Interviewer: The target is an integron cassette protein from Hyphomicrobiales, containing a VCH-CASS1 chain domain. The site is a mostly helical surface, and the starting design is a 93-residue helical minibinder.

Target: MAITAKDVQQLNEYAKGVMDRAEHHAGNVKGSALTVLGGIIWRADADSIRIRQYAGSPANMLWIKVNGKDYAFRYDHASEQIEIRDGSQNGTILHAIDDAVPITAIETIMRGL

Starting binder: DLFELFQYMGKEYIKFMKAIEDEEELKLFEEFDRKLIKLFFRMLNEMVEEFEKAPEEELEEVKRRIIKKYFKKFKKLVKEYEEELEEIRRRKQ

This is the structural model for those sequences.
Amino acid sequence: MAITAKDVQQLNEYAKGVMDRAEHHAGNVKGSALTVLGGIIWRADADSIRIRQYAGSPANMLWIKVNGKDYAFRYDHASEQIEIRDGSQNGTILHAIDDAVPITAIETIMRGL
Amino acid sequence: DLFELFQYMGKEYIKFMKAIEDEEELKLFEEFDRKLIKLFFRMLNEMVEEFEKAPEEELEEVKRRIIKKYFKKFKKLVKEYEEELEEIRRRKQ
């Protein structure tokens, strides 16, 4: 299942938002964000990557499907973490990821989706 | 694969960030940070451009080619940083 150009365009806008926000906080999430972005490309169903962005703000929310199941990736400014939520932006937080999370744990998380 | 590339970048970024010992090393890391992020977005933009041009049946081959190209570029960037950091540390003892 090949990720499409449209998928990468959506991911690119989300990545810009995350990296822009991380710049303000000395990059406590930049390394793990790179890994999560790779995990999204790895696990997302084709044509399933969507972003949501409020006017005037960088993108902070991305949705994907993994084997038909919905997941939301939300950057939480207060915690400086990427949250993986079940189904939607209001879903249960399944994982919260920043640079304190081992890279191997992120791989396990993404594999388990 | 592409996940391995992104995982590599994240791992090296965190490793280098945690190893900074003084102002001189911080400045070197900031240059590395800028280069890494620039290269990362260049790769994403190239993926968009190439995936738009390629027929659907060629997308996996295009993806593999881009991964190979950028793995080389990221490894080179990492190596250059490591060499410069070693130079700084040799001068300090």
């Amino acid at each position: 299942m090949a990720i499409t150009a449209k998928d990468v365009q959506q991911l690119n806008e989300y990545a810009k938002g995350v990296m822009d926000r991380a710049e303000h906080h000395a990059g406590n999430v930049k390394g793990s964000a790179l890994t999560v972005l790779g995990g999204i490309i790895w696990r997302a169903d084709a044509d399933s990557i969507r972003i949501r962005q409020y006017a005037g703000s960088p993108a902070n929310m991305l949705w994907i499907k993994v084997n038909g199941k919905d997941y939301a990736f939300r950057y939480d400014h207060a915690s400086e973490q990427i949250e993986i939520r079940d189904g939607s932006q209001n879903g249960t937080i399944l994982h919260a990821i920043d640079d304190a999370v081992p890279i191997t744990a992120i791989e396990t998380i993404m594999r388990g989706l | 694969d592409l996940f391995e590339l992104f995982q590599y970048m994240g791992k090296e970024y965190i490793k280098f960030m945690k190893a900074i010992e003084d102002e001189e090393e911080l400045k070197l890391f900031e240059e590395f940070d800028r280069k890494l992020i620039k290269l990362f977005f260049r790769m994403l933009n190239e993926m968009v451009e190439e995936f738009e041009k390629a027929p659907e049946e060629e997308l996996e081959e295009v993806k593999r080619r881009i991964i190979k190209k950028y793995f080389k570029k990221f490894k080179k960037l990492v190596k250059e940083y490591e060499e410069e950091l070693e130079e700084i540390r040799r001068r300090k003892q």

Designer: Every structure here, and every gain, loss or neutral effect, is a computational estimate rather than a measurement. Each variant carries mutations in the binder and is compared with the parent, the best design so far.

Interviewer: In Y13G+D33N+F41I, the original Y13 touches target K30 and G31, D33 pairs with target K30 near E23, and F41 rests on target N12, A15, K16 and M19. What happens to binding?

Designer: It is predicted to weaken sharply. No reliable pose emerges, so contacts cannot tell us which mutation is responsible.

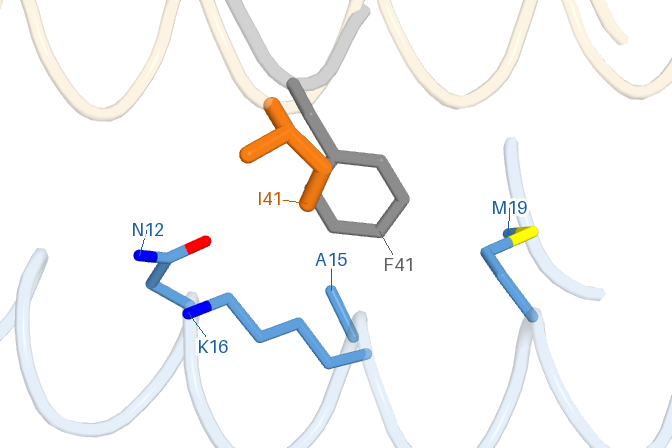
F41I beside target N12, A15, K16 and M19, with the old side chain gray, the new one orange and target residues blue. In every panel, a dashed line is a polar contact in that particular model; the discussion ignores those that don't recur across predictions.

Interviewer: F41L+V48A+F74Y changes that same F41, plus V48, which touches target V8 and Q9, and F74, which has no steady target contact. Is that bad news for binding?

Designer: No, the prediction is very good news, and this becomes the parent. L41 keeps target A15 and K16, A48 keeps target V8, and Y74 stays off the interface. Binder F6 gains a backbone hydrogen bond to target T35. Smaller side chains on helix 2 may let the binder settle differently, though no mutation is isolated.

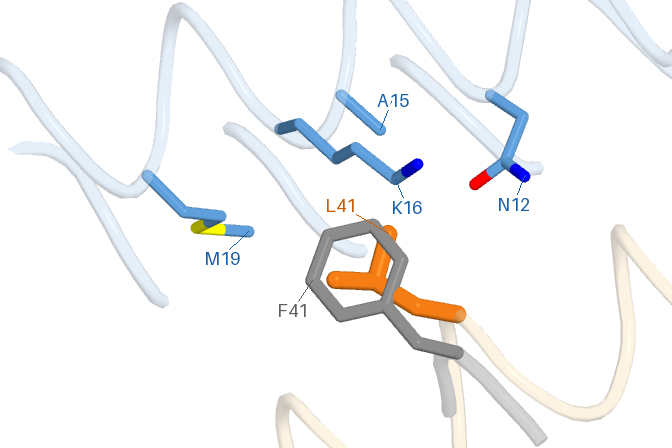
F41L beside target N12, A15, K16 and M19.

Interviewer: Binder Y13 now touches target K30, G31 and L34, while F51 covers target I3, T4, A5 and V8. Verdict on Y13H+F51L?

Designer: Strongly detrimental, as modelled. H13 loses target L34, and L51 keeps only target A5. The smaller, more polar histidine may cover the target leucine poorly, but the two effects are entangled.

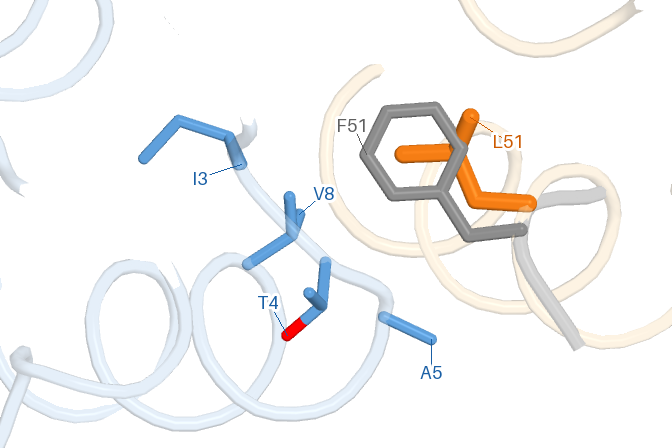
F51L with target I3, T4, A5 and V8.

Interviewer: Binder K11 lies against target I103, and I14 against target G31, D99 and I103. Evaluate K11M+I14M: better binder, worse, or equivalent?

Designer: A much worse binder, by prediction. M14 keeps the same partners, but M11 only grazes target I103, and the hydrogen bond from binder F6 disappears. The flexible methionines may seat helix 1 less well.

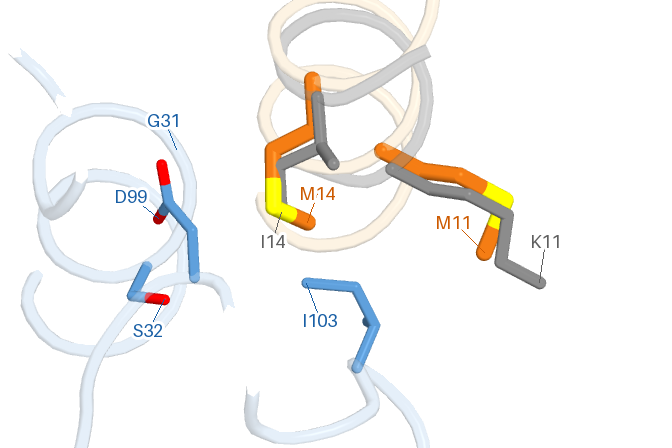
I14M and K11M near target G31, D99 and I103.

Interviewer: Binder M9 touches target L34, D33 pairs with target K30, and M47 meets target V8. What does M9T+D33Y+M47W do to binding?

Designer: It greatly weakens predicted binding, leaving no dependable pose. Tyrosine cannot keep the salt bridge, threonine has less reach, and tryptophan may crowd its site. Any of these could contribute.

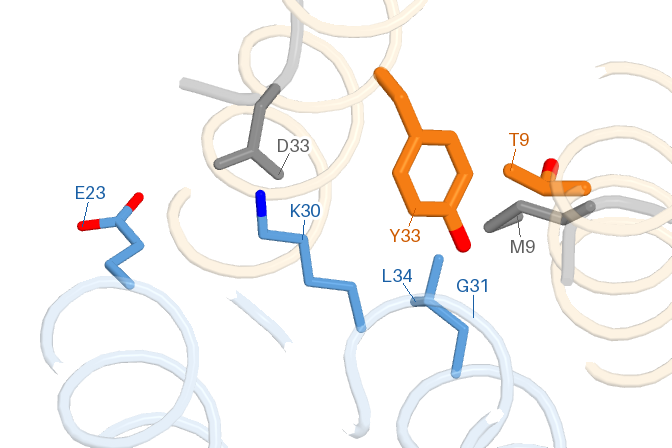
D33Y and M9T near target E23, K30, G31 and L34.

Interviewer: In G10N+F40Y+F51Y, the old G10 skims target G31, T35 and I103, F40 sits on target L34 and L37, and F51 covers the patch around target A5. Bad news for binding?

Designer: Yes, very bad news in the prediction, and the placement is uncertain. Asparagine may not fit where glycine does, and the added hydroxyls may lack partners on these largely nonpolar patches.

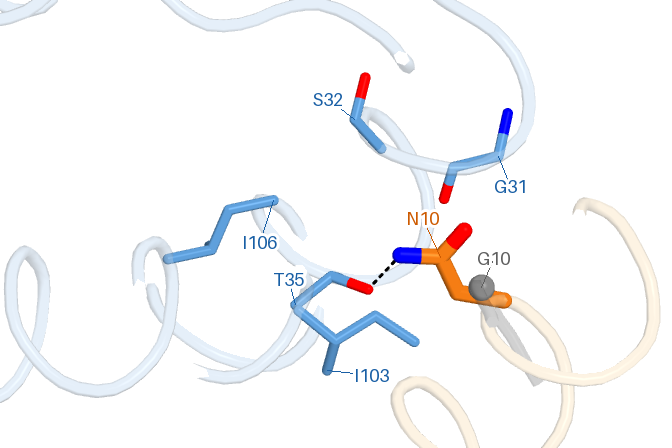
G10N among target G31, S32, T35, I103 and I106.

Interviewer: Binder Q7 touches target I103 and hydrogen-bonds to E107, L41 meets target A15 and K16, and E52 touches target A5. Verdict on Q7E+L41Q+E52N?

Designer: Detrimental, as computed. E7 still touches both target partners but brings a negative charge near E107, while Q41 and N52 make only glancing contact. Repulsion and thinner packing are plausible causes.

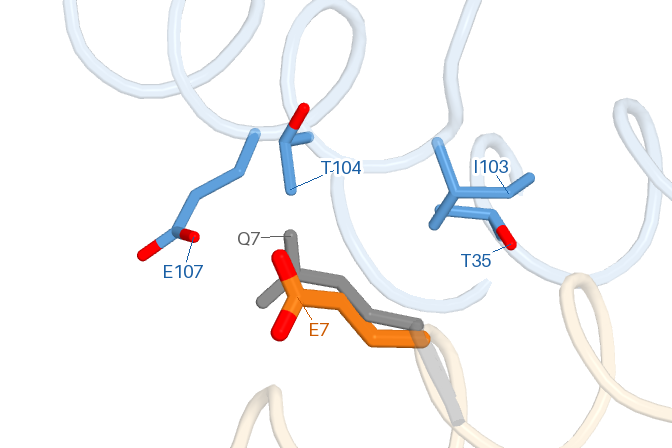
Q7E beside target T35, I103, T104 and E107.

Interviewer: On binder helix 3, E60 touches target A2 and K63 touches target I41. Is E60R+K63G better, worse, or equivalent?

Designer: Far worse, by prediction. Both new residues merely brush target M1, and binder F6 loses its hydrogen bond. Glycine removes the side chain that reaches target I41 and may also loosen the helix.

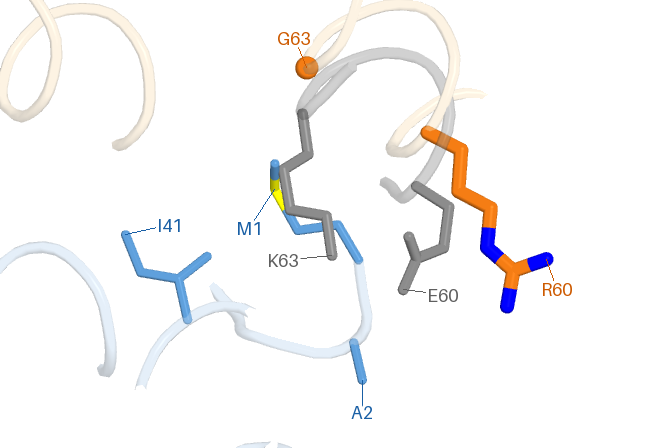
E60R and K63G near target M1, A2 and I41.

Interviewer: Binder F3 nestles among target T35, G38, G39, W42 and E107, Q7 bonds to target E107, and L41 touches target A15 and K16. What does F3V+Q7L+L41F do?

Designer: It weakens modelled binding substantially. V3 keeps only target W42 and E107, and L7 loses the hydrogen bond, although F41 regains target N12 and M19. The target's glycines probably leave a hollow that a ring fills better than valine.

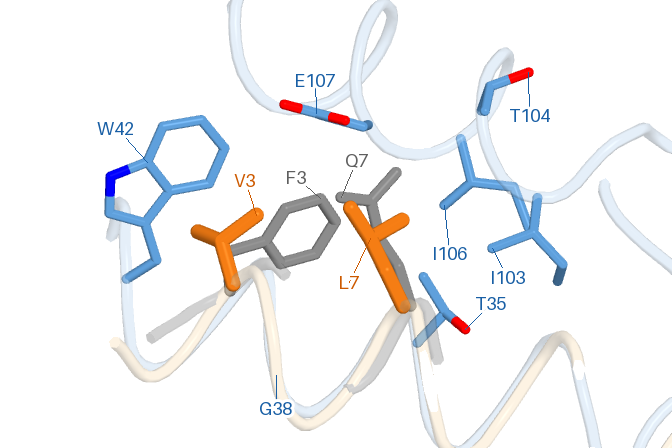
F3V and Q7L with target T35, G38, W42, I103 and E107.

Interviewer: Q7V+K11E replaces that same Q7, along with K11, which lies on target I103. Is this bad news for binding?

Designer: No, it is predicted good news, and both mutations carry forward. V7 touches target E107 without a hydrogen bond, and E11 keeps target I103. Binder D1 gains a salt bridge to target R111, and F3 reaches target M110 and R111. A better seating of the start of helix 1 may outweigh the lost bond.

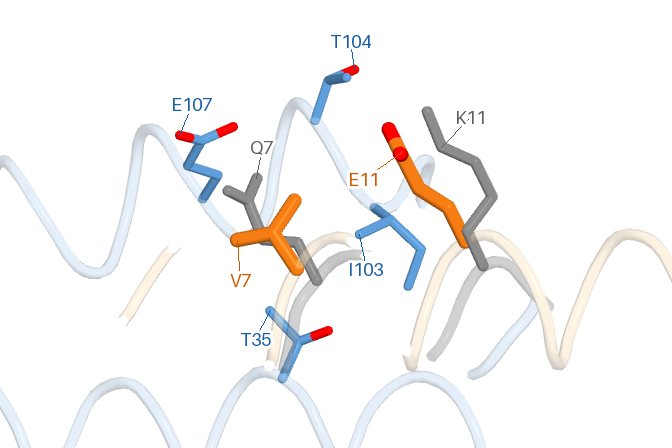
Q7V and K11E beside target T35, I103, T104 and E107.

Interviewer: Binder F6 rests on target G38 and makes its backbone bond to T35, while D33 pairs with target K30. Verdict on F6T+D33A?

Designer: Heavily detrimental in the prediction, with no trustworthy pose. Losing the ring, the salt bridge or both could explain it.

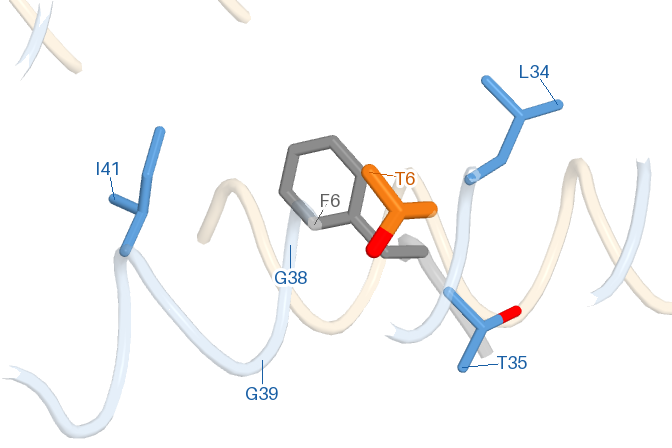
F6T among target L34, T35, G38, G39 and I41.

Interviewer: Binder L2 and K18 have no steady target contact, and F51 still covers target I3, T4, A5 and V8. Evaluate L2D+K18R+F51L: better, worse, or equivalent?

Designer: About equivalent, as modelled, so the parent stays. R18 hydrogen-bonds to the backbone of target D99, L51 touches target T4 and A5, and D2 finds no partner. Gains and losses may cancel, or each may be small.

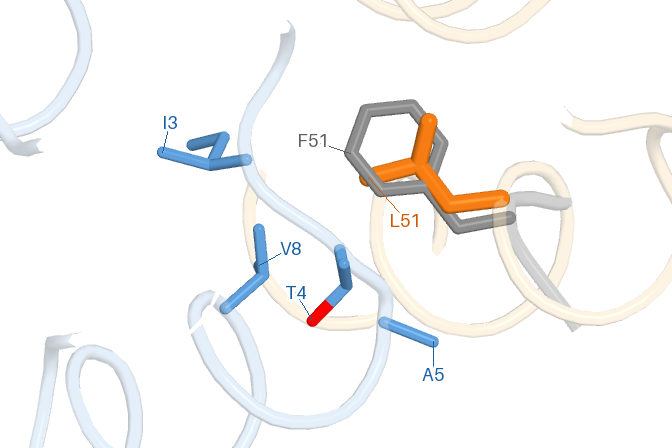
F51L beside target I3, T4, A5 and V8.

Interviewer: Binder D1 touches target W42 and pairs with R111, F40 sits on target L34 and L37, and K63 meets target I41. What does D1Y+F40H+K63H do to binding?

Designer: It is expected to weaken it greatly, and no clear pose remains. The charge that pairs with target R111 is gone, and polar H40 probably suits the target leucines poorly, though neither cause is isolated.

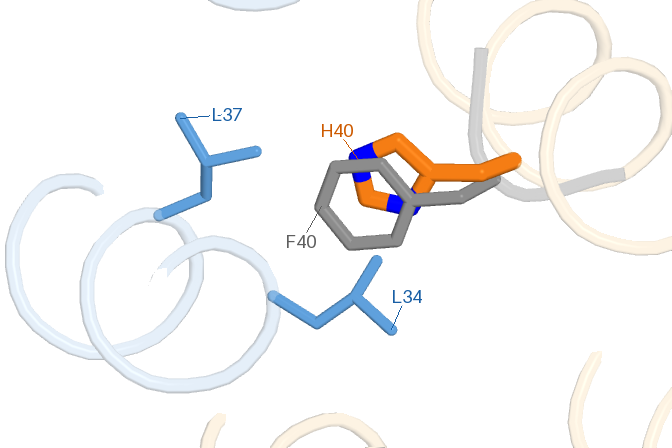
F40H with target L34 and L37.

Interviewer: F6W+D33R+L41A alters the ring over target G38, the partner of target K30, and the leucine on target A15 and K16. Bad news?

Designer: Yes, very bad news for predicted binding, again without a reliable pose. Tryptophan may be too bulky, arginine may repel target K30, and alanine may leave a gap.

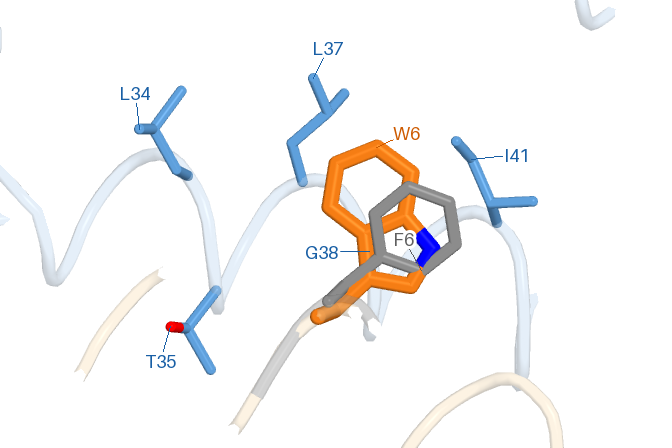
F6W among target L34, T35, L37, G38 and I41.

Interviewer: Binder E4 just brushes target R111, and I14 touches target D99 and I103. Verdict on E4D+I14V?

Designer: Roughly neutral by prediction, so neither is kept. V14 holds the same partners. D4 forms a salt bridge with target R111 but also sits near target E107, so attraction and repulsion may offset each other.

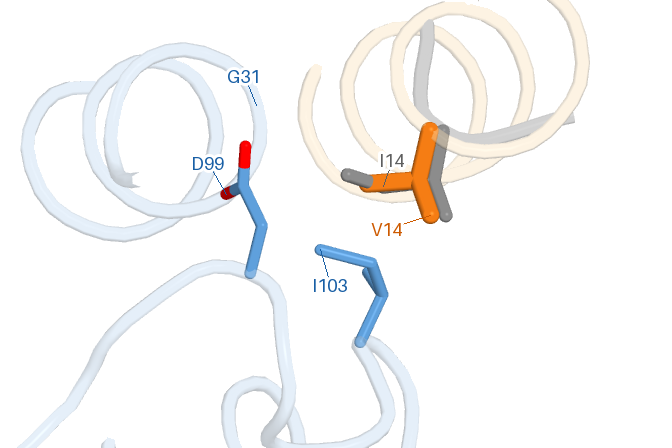
I14V near target G31, D99 and I103.

Interviewer: In K18R+L36A+F51L, the old K18 has no steady partner, L36 touches target L34, and F51 covers target I3, T4, A5 and V8. Better, worse, or equivalent?

Designer: A better binder, as computed, and the new parent. R18 bonds to the backbone of target D99, A36 leaves the interface, and L51 keeps target T4 and A5. Binder F6 gains target I41, and I14 regains target G31. The neutral variant sharing K18R+F51L has L2D in place of L36A, so either trimming L36 helps or L2D hides a gain.

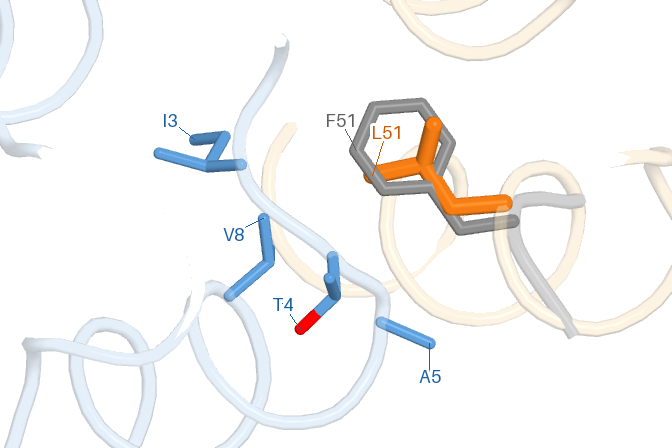
F51L against target I3, T4, A5 and V8.

Interviewer: Binder V7 touches target E107, I37 spans target M19 and K30, and E56 meets target M1. What does V7A+I37G+E56S do to binding?

Designer: It weakens it a great deal in the prediction. A7 only skims target T35 and I103, G37 and S56 have no steady contact, and binder F3 loses target M110 and R111. The shorter residues probably give up too much packing, and glycine may destabilize helix 2.

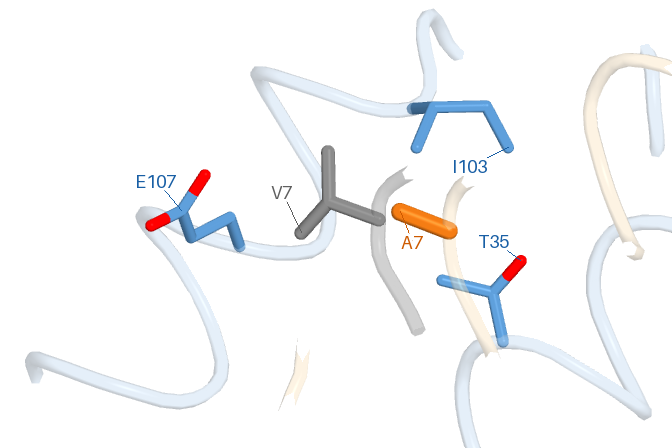
V7A beside target T35, I103 and E107.

Interviewer: Binder E11 lies on target I103, L44 among target V8, L11, N12 and I41, and A48 on target V8. Is E11Y+L44M+A48M bad news?

Designer: Yes, it is predicted to be very bad news, with no convincing pose. Longer side chains may crowd the area around target V8, but the tyrosine could also be responsible.

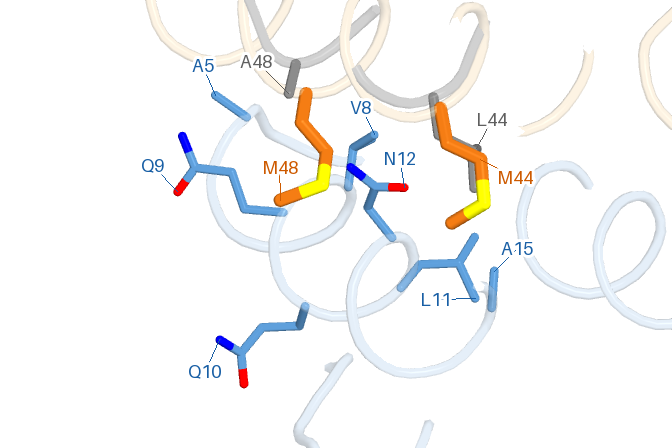
L44M and A48M, laid onto the parent's pose, near target V8, Q9, L11 and N12.

Interviewer: Binder Y13 touches target K30, G31 and L34, and I14 touches target G31, D99 and I103. Verdict on Y13F+I14T?

Designer: Strongly detrimental, as modelled. F13 keeps its partners, whereas T14 loses target I103 and hardly reaches the others. Since similarly sized valine appears tolerated at binder position 14, threonine's polarity is a likely cause, though the missing tyrosine hydroxyl may matter too.

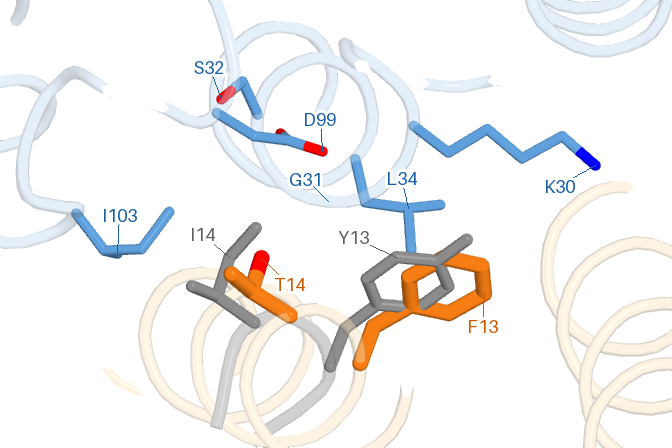
Y13F and I14T near target K30, G31, L34, D99 and I103.

Interviewer: Which design comes out best overall?

Designer: The one carrying F41L+V48A+F74Y, then Q7V+K11E, then K18R+L36A+F51L. It is predicted to bind far better than the start, and its interface is modelled with confidence.

Final binder: DLFELFVYMGEEYIKFMRAIEDEEELKLFEEFDRKAIKLFLRMLNEMAEELEKAPEEELEEVKRRIIKKYFKKYKKLVKEYEEELEEIRRRKQ

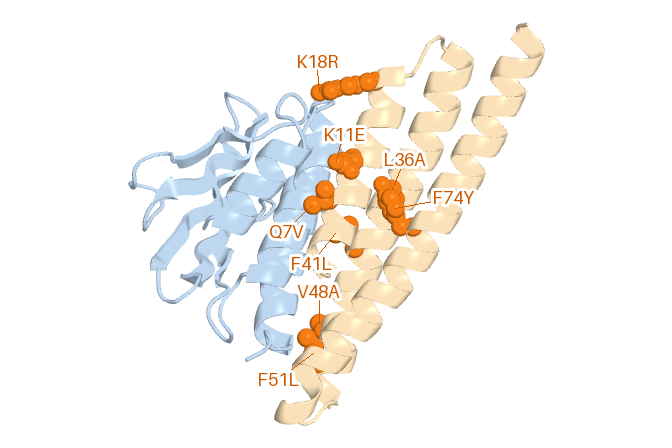
The final complex, with the target pale blue, the binder pale orange and side chains that differ from the start as orange spheres.

Interviewer: What does this target want from a binder?

Designer: The predictions favor a largely hydrophobic face built from helices 1 and 2, with helix 3 reaching the target's N-terminus. On helix 1, they favor phenylalanines at positions 3 and 6 around target G38, glycine at 10 where space looks tight, tyrosine at 13 by target K30 and L34, and a branched nonpolar residue at 14 by target I103. Valine at 7 does well together with glutamate at 11.

On helix 2, they favor I37 on target M19, F40 on target L34 and L37, and L44 by target V8 and L11. More bulk is not always useful, since leucines at binder positions 41 and 51 and alanines at 36 and 48 all belong to improved variants.

Around that core, the favored design pairs binder D1 with target R111, binder D33 with target K30, and binder R18 with the backbone of target D99. The predictions argue against an uncompensated negative charge beside target E107, polar groups on the nonpolar patches, glycine in place of packing side chains, and extra bulk near target V8. Because the mutations come in groups, each single-position preference remains an inference.